# Antibody Fv design against an Ignavibacteria heavy-metal-associated domain

The target was a heavy-metal-associated domain-containing protein from an Ignavibacteria bacterium. The site comprised two helical stretches and an adjoining loop.

Target sequence: MTNKYKVTGMTCSHCVAMVQKTLSGIEGLESVIVTLDPPEAEIKMNHHIEISILNSILEKAGNYKLEESENSNSKECAD

Starting Fv: VH: QVQLQESGPGLVEPSGTLSLTCAVSGGSIGGGNWWTWVRQTPGTGLEWIGEIASGGLTNYNPSLKSRVTISVDKSKNQFSLKLSSVIAADTAAYYCARSEVPFFYLDYWGQGTLVTVSS VL: DIQMTQSPSSLSASVGDRVSITCRASQNIDNKLNWYQQKPGKAPKLLINAASNLESGVPSRVSGSGSGTDFTLTISSLQSEDFATYYCQQSYSYRLTFGQGTKVEIK

The two are predicted to dock like this:
Amino acid sequence: MTNKYKVTGMTCSHCVAMVQKTLSGIEGLESVIVTLDPPEAEIKMNHHIEISILNSILEKAGNYKLEESENSNSKECAD
Amino acid sequence: QVQLQESGPGLVEPSGTLSLTCAVSGGSIGGGNWWTWVRQTPGTGLEWIGEIASGGLTNYNPSLKSRVTISVDKSKNQFSLKLSSVIAADTAAYYCARSEVPFFYLDYWGQGTLVTVSS
Amino acid sequence: DIQMTQSPSSLSASVGDRVSITCRASQNIDNKLNWYQQKPGKAPKLLINAASNLESGVPSRVSGSGSGTDFTLTISSLQSEDFATYYCQQSYSYRLTFGQGTKVEIK
């Protein structure tokens, strides 16, 4: 299952690498792709992990936060 | 209260392999934490060796990377260090430690164990 | 590789003294500077993270300041339990490095 999140707090490539390494260490995440422009994280999960859990870990790495994106995976939207 | 305890042989022959295990108690090795090895000598001081995430992803000190393997065994709630081709300069106190995210400060430490490389 | 240089290498002080230890990074590390205390035969103990955030249980006489390249650990009124070696550590780069340590001894 693949989810896309808006990422706040990233200002440079060092920030992108830190967010990517931090998320990639979380058990259950198969792949993590983080970009600065647009500031987003695309996460493939073995099973659903709540955004609040991801954020509790990210907050320790820096001033970073994931937010739900209105552009969720289109396969999950029936309308 | 997470507690960490190193174990392994205190004496290793030159060119052999240093092998240590860190037992984690008072908490689970799973989750988002990173499990770290650090060593200390009078000559080099504190030196970060590397770290492993509970899911197996590793980061190693570039100066040691060719000789270092860090592993996790979730069923035993342990992680381990192997350092191959050891020399006298590898004689040190070895500590295991924990961080909540990679490349971070270390909030819990083991007691340390002295490993001597001697013929 | 980010080199961390502490000053002084050692100091002698009496109970009640104010002591300051400096740590200089070879490049900007923002506030990613941590301080540890180590007593003989023991593992380092984290005192301060992010330059100035005290860890739980650390007495308020201990403080940290600085950003960028220059950082200071201050003990405002030295106590007998403060005689130890202090290490700074940067957590900015993808290879953690420590200062060489500052030994605080009783005068």

All structures and outcomes were computed, and none was measured in an assay. Residues are numbered sequentially along each chain. Each variant was built on and compared with the incumbent, the best design so far.

## 1. Light position 94

Light p.Tyr94Gln altered CDR-L3 of the starting design, which had no reliably modelled pose. The edit seemed inconsequential for predicted binding. The pose remained uncertain, and tyrosine stayed.

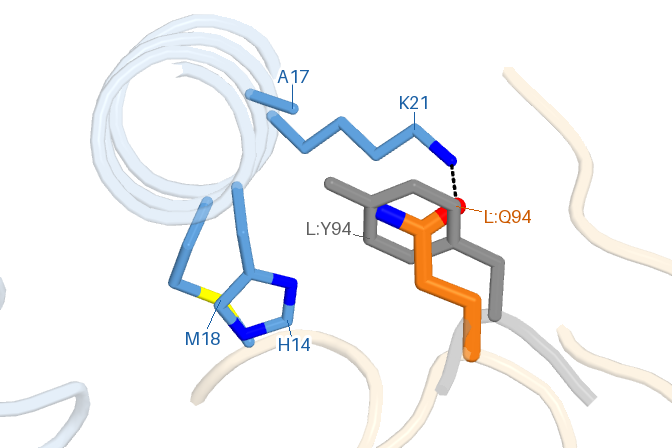
Light p.Tyr94Gln near target His14, Ala17, Met18 and Lys21, with the old side chain gray, the new one orange and target residues blue. Throughout, dashed lines are the polar contacts of just the one model drawn; only those that persist from model to model count as bonds in the text.

## 2. Heavy positions 32, 101 and 102

Heavy p.Gly32Pro in CDR-H1 accompanied heavy p.Val101Met and p.Pro102Leu in CDR-H3, all at positions without established contacts. The variant behaved as a compromised binder in the prediction. No dependable pose emerged, and the edits' effects could not be separated.

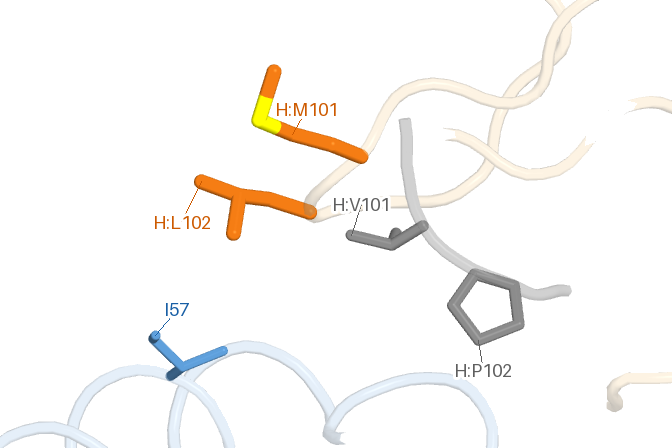
Heavy p.Pro102Leu and p.Val101Met with target Ile57, the old binder superimposed on the new pose.

## 3. Heavy position 53

Heavy p.Ala53Ile enlarged a CDR-H2 residue whose contacts were unknown. The computed call on binding was unfavorable. Without a trustworthy pose, the cause stayed open.

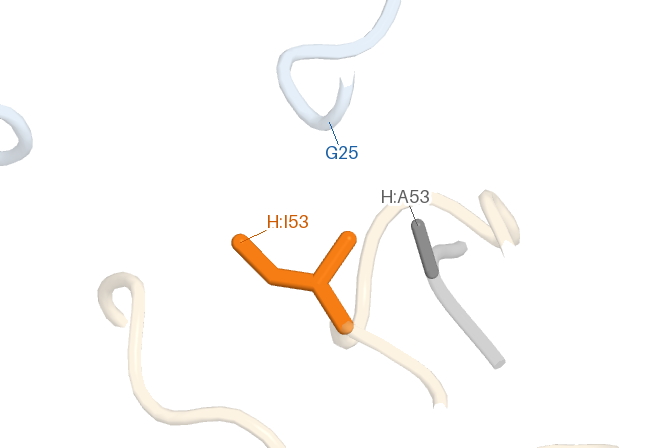
Heavy p.Ala53Ile beside target Gly25.

## 4. Heavy position 32

Heavy p.Gly32Arg put a long, positive side chain on the still unplaced CDR-H1. Calculations indicated that it was neutral toward complex formation. The pose remained unresolved, and glycine stayed.

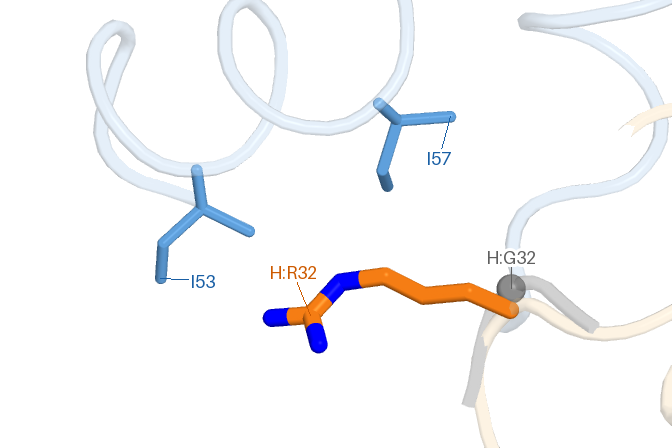
Heavy p.Gly32Arg with target Ile53 and Ile57.

## 5. Heavy position 32

Heavy p.Gly32Trp put a broad aromatic ring in place of the same glycine. It appeared favorable to predicted binding and entered the incumbent. A credible pose emerged, with the tryptophan against target Ile26 and Ile57. The ring probably covered this nonpolar patch in a way that glycine and arginine could not.

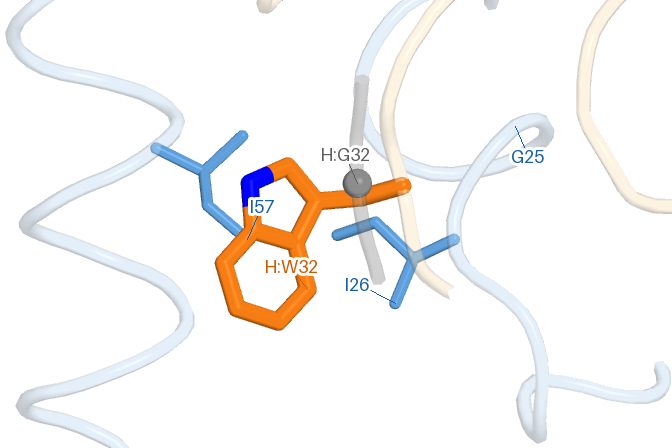
Heavy p.Gly32Trp with target Gly25, Ile26 and Ile57.

## 6. Heavy position 34

Heavy p.Trp34Glu replaced a CDR-H1 ring that rested on target Gly25. The variant was modelled as a poorer binder. Glutamate only grazed target Lys21, Ser24 and Gly25, and the pose shifted. Heavy Glu51 gained a salt bridge to target Lys21, but heavy Gly31 and Lys74 lost their bonds to target Glu27. Position 34 may need nonpolar packing.

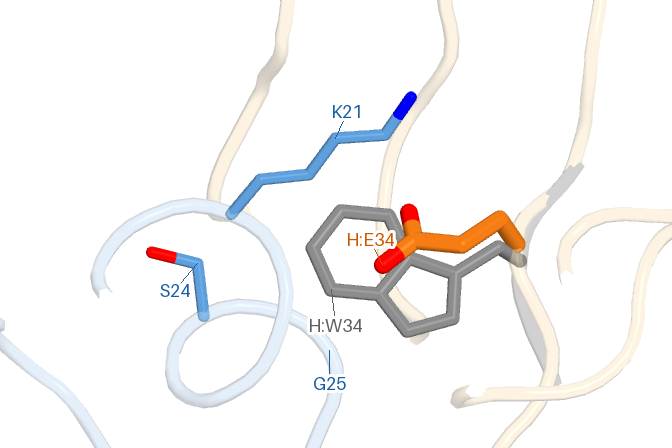
Heavy p.Trp34Glu with target Lys21, Ser24 and Gly25, the old binder superimposed on the new pose.

## 7. Heavy position 32

Heavy p.Trp32Val shrank the residue lying against target Ile26 and Ile57. Its predicted effect on binding was unfavorable. Valine still reached both isoleucines, but the backbone hydrogen bond between heavy Gly31 and target Glu27 disappeared. Size therefore seemed to matter alongside hydrophobicity.

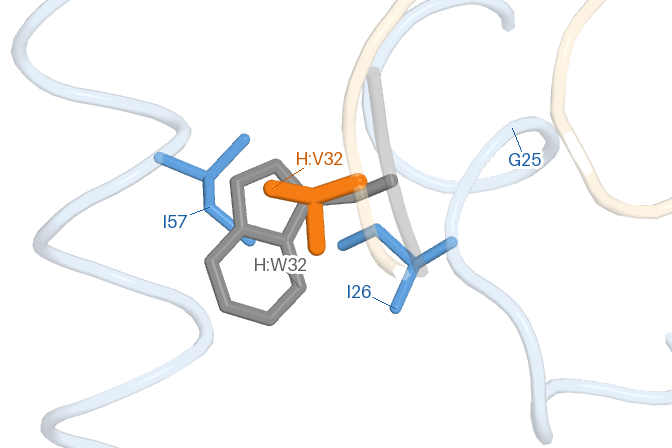
Heavy p.Trp32Val with target Gly25, Ile26 and Ile57.

## 8. Heavy position 102

Heavy p.Pro102Ala removed a CDR-H3 proline that contacted target Lys21 and Thr22. Calculations indicated that this disfavored complex formation. The pose moved, alanine met target Lys60, and heavy Gly31 and Lys74 released target Glu27. Proline's restricted backbone may have held the loop in a useful shape.

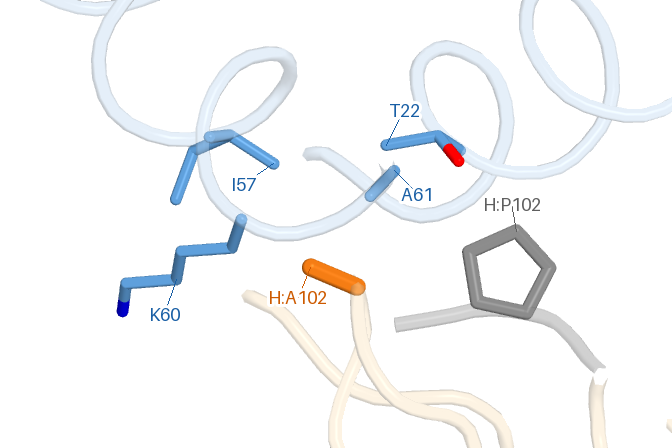
Heavy p.Pro102Ala with target Thr22, Ile57, Lys60 and Ala61, the old binder superimposed on the new pose.

## 9. Heavy position 53

Heavy p.Ala53His enlarged the alanine that now sat against target Gly25. It proved strongly unfavorable to predicted binding, and the pose became unreliable. Together with the isoleucine result, this suggested too little room for a bulky side chain.

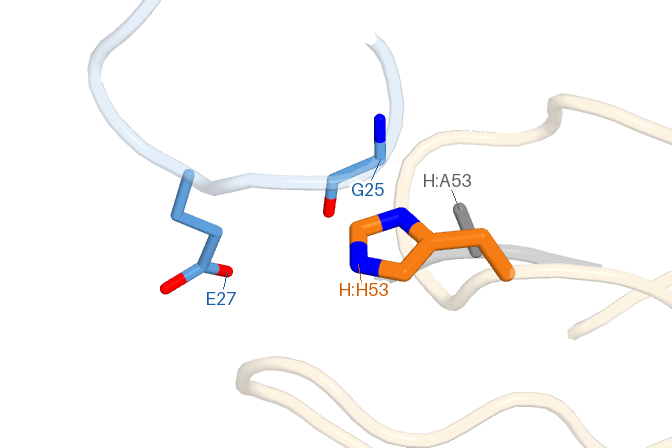
Heavy p.Ala53His with target Gly25 and Glu27.

## 10. Heavy position 59

Heavy p.Asn59Ile replaced a CDR-H2 residue hydrogen-bonded to target Lys21. The variant behaved as an improved binder in the model and became the incumbent. Isoleucine packed against that lysine, plausibly exploiting its hydrocarbon stem. The pose shifted, and heavy Asn33 and Trp34 gained hydrogen bonds to the backbone of target Gly25 and Lys21, respectively. These gains may have outweighed losses that included the salt bridge from heavy Lys74 to target Glu27.

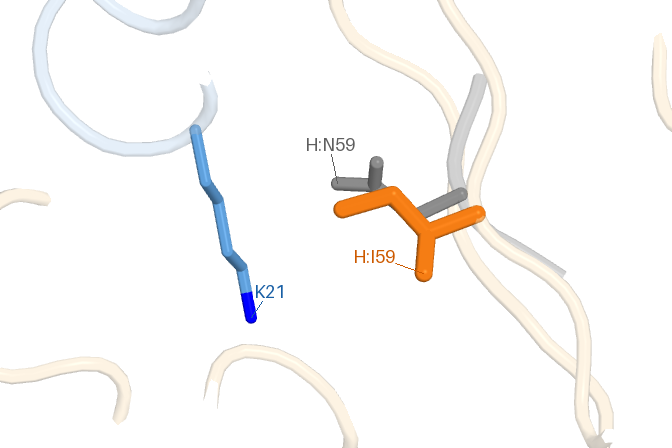
Heavy p.Asn59Ile with target Lys21, the old binder superimposed on the new pose.

## 11. Heavy positions 31 and 106, light position 94

Heavy p.Gly31Ser and p.Leu106Phe were combined with light p.Tyr94Glu. Heavy Gly31 had hydrogen-bonded through its backbone to target Glu27, while heavy Leu106 had no stable contact. Light Tyr94 had lain against target His14, Ala17, Met18 and Lys21, with a backbone hydrogen bond to the lysine. The computed call was strongly unfavorable. No reliable pose survived, and no single edit could be blamed.

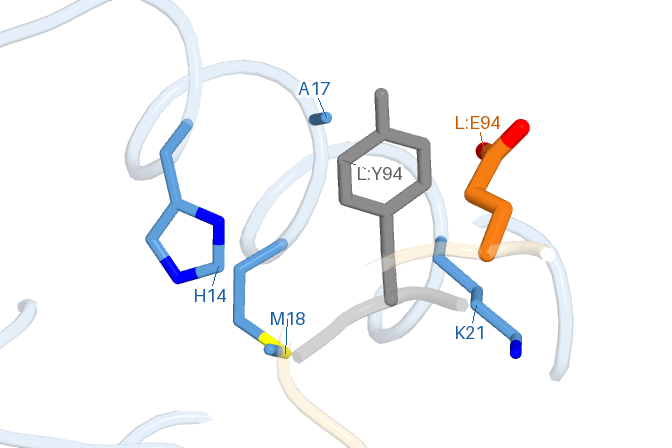
Light p.Tyr94Glu with target His14, Ala17, Met18 and Lys21.

## 12. Heavy position 102

Heavy p.Pro102His replaced the proline, which by then contacted target Ile57 and Lys60. Calculations indicated that it strongly disfavored complex formation. The model could no longer place the binder with confidence. As both smaller and larger replacements had fared worse, proline's shape and rigidity probably mattered.

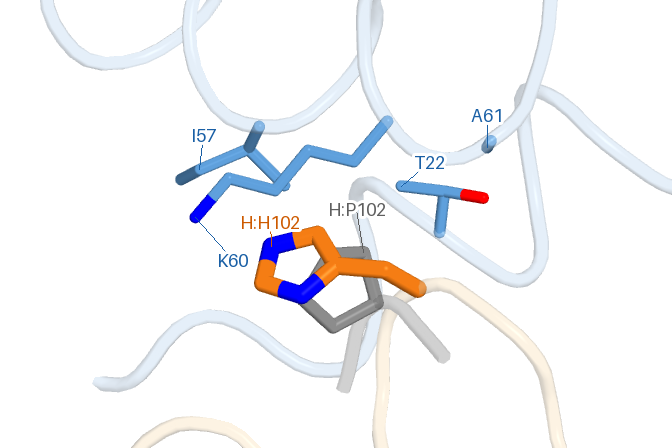
Heavy p.Pro102His with target Thr22, Ile57, Lys60 and Ala61.

## 13. Light position 91

Light p.Ser91Asn changed a CDR-L3 residue that only brushed target Met18. It appeared unfavorable to predicted binding. Asparagine made the same marginal contact, so the interface offered no explanation.

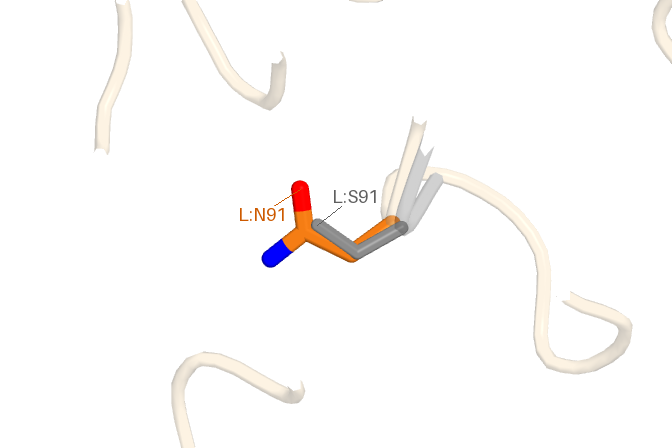
Light p.Ser91Asn, with no target residue near enough to be drawn.

## 14. Heavy positions 34 and 103, light position 94

Heavy p.Trp34Leu and p.Phe103Leu were combined with light p.Tyr94Glu. Heavy Trp34 had touched target Lys21 and Gly25 and hydrogen-bonded to the lysine's backbone, while heavy Phe103 had leaned on target Lys60. Light Tyr94 had the contacts described in variant 11. The variant was predicted to be an improved binder, and all three edits were kept.

Heavy Leu34 and Leu103 retained packing against target Lys21 and Lys60, respectively, and heavy Leu57 regained target Ser24. Light Glu94 added a hydrogen bond to target His14 while keeping Ala17, Met18 and its backbone bond to Lys21. The new bond may have helped, but no edit was isolated, and the same glutamate had featured in the much poorer variant 11.

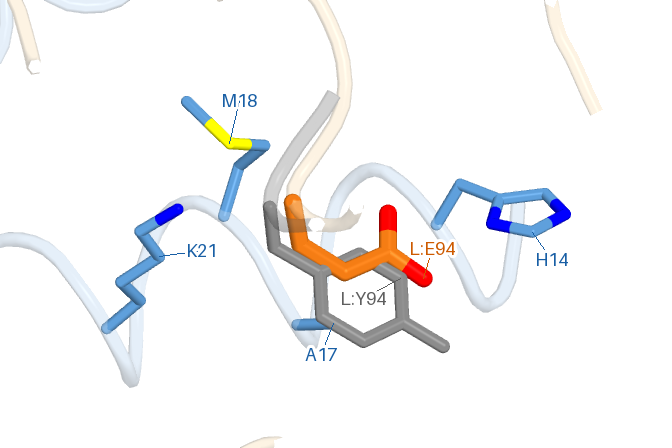
Light p.Tyr94Glu with target His14, Ala17, Met18 and Lys21.

## 15. Heavy positions 31 and 102, light position 93

Heavy p.Gly31Ile and p.Pro102Lys were combined with light p.Ser93Gly. Heavy Pro102 had nestled against target Ile57, Lys60 and Ala61. Heavy Gly31 had only skimmed target Gly25 and Glu27, as light Ser93 had target Met18 and Lys21. The predicted effect on binding was strongly unfavorable, leaving no credible pose. Earlier results made the loss of proline a plausible, though unproven, cause.

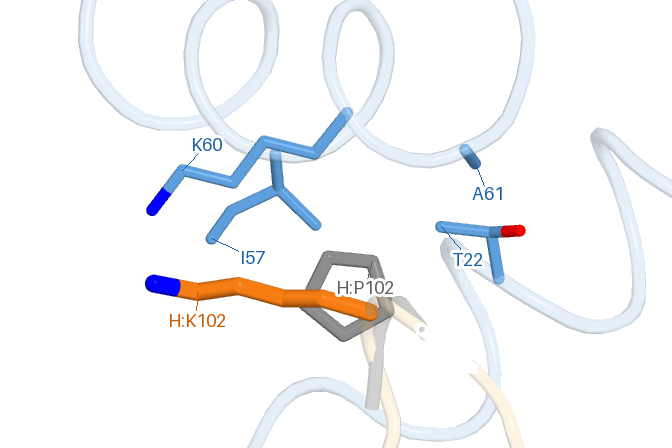
Heavy p.Pro102Lys with target Thr22, Ile57, Lys60 and Ala61, the variant superimposed on the earlier pose.

## 16. Heavy positions 32, 34 and 51

Heavy p.Trp32Ala, p.Leu34Phe and p.Glu51Tyr were made together. The tryptophan had covered target Ile26, Glu27 and Ile57, the leucine had touched target Lys21, and the glutamate had formed a salt bridge with that lysine. Calculations indicated that the combination strongly disfavored complex formation.

Heavy Ala32 reached only target Ile26, heavy Phe34 contacted target Lys21 and Gly25, and heavy Tyr51 packed against and hydrogen-bonded to the lysine. Heavy Phe104 also lost target Met18. Giving up the tryptophan's coverage and the charge pair may both have been costly.

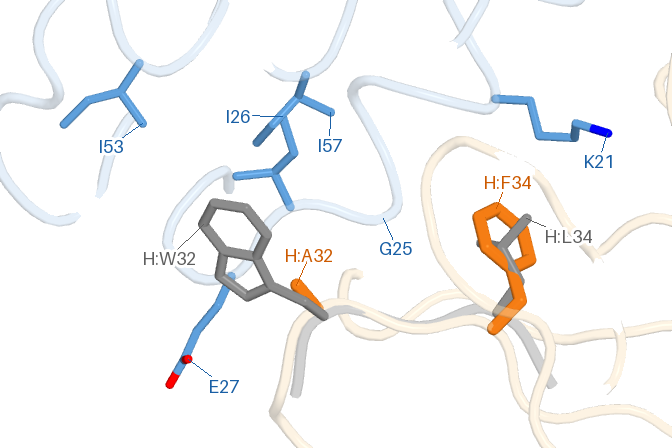
Heavy p.Trp32Ala and p.Leu34Phe with target Lys21, Gly25, Ile26, Glu27, Ile53 and Ile57.

## The resulting design

Variant 14 was the best overall, carrying heavy p.Gly32Trp, p.Trp34Leu, p.Asn59Ile and p.Phe103Leu with light p.Tyr94Glu. Its predicted binding was far better than the start's, with moderate confidence in the interface.

Final Fv: VH: QVQLQESGPGLVEPSGTLSLTCAVSGGSIGGWNLWTWVRQTPGTGLEWIGEIASGGLTIYNPSLKSRVTISVDKSKNQFSLKLSSVIAADTAAYYCARSEVPLFYLDYWGQGTLVTVSS VL: DIQMTQSPSSLSASVGDRVSITCRASQNIDNKLNWYQQKPGKAPKLLINAASNLESGVPSRVSGSGSGTDFTLTISSLQSEDFATYYCQQSYSERLTFGQGTKVEIK

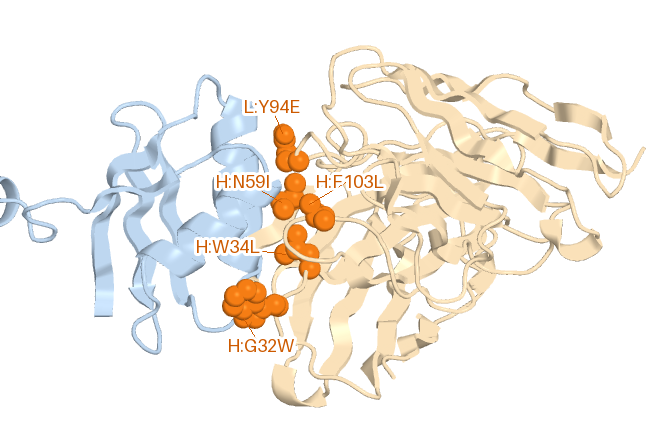
The final complex, with the target pale blue, the binder pale orange and side chains that differ from the start as orange spheres.

## What the predictions favored

The predictions favored a large aromatic at heavy 32, covering target Ile26 and Ile57, and isoleucine at heavy 59, against target Lys21. They also favored keeping a small alanine at heavy 53, near target Ser24 and Gly25, and proline at heavy 102, against target Ile57, Lys60 and Ala61.

Target Lys21 was the hub of the modelled interface, with heavy Leu34, Ile59 and Phe104 packed around it and heavy Glu51 pairing with its charge. Leucine at heavy 34 and 103, and glutamate at light 94 facing target His14, were supported only as a group.

The predictions argued against shrinking heavy Trp32, enlarging heavy Ala53, replacing heavy Pro102, or placing glutamate at heavy 34 or asparagine at light 91.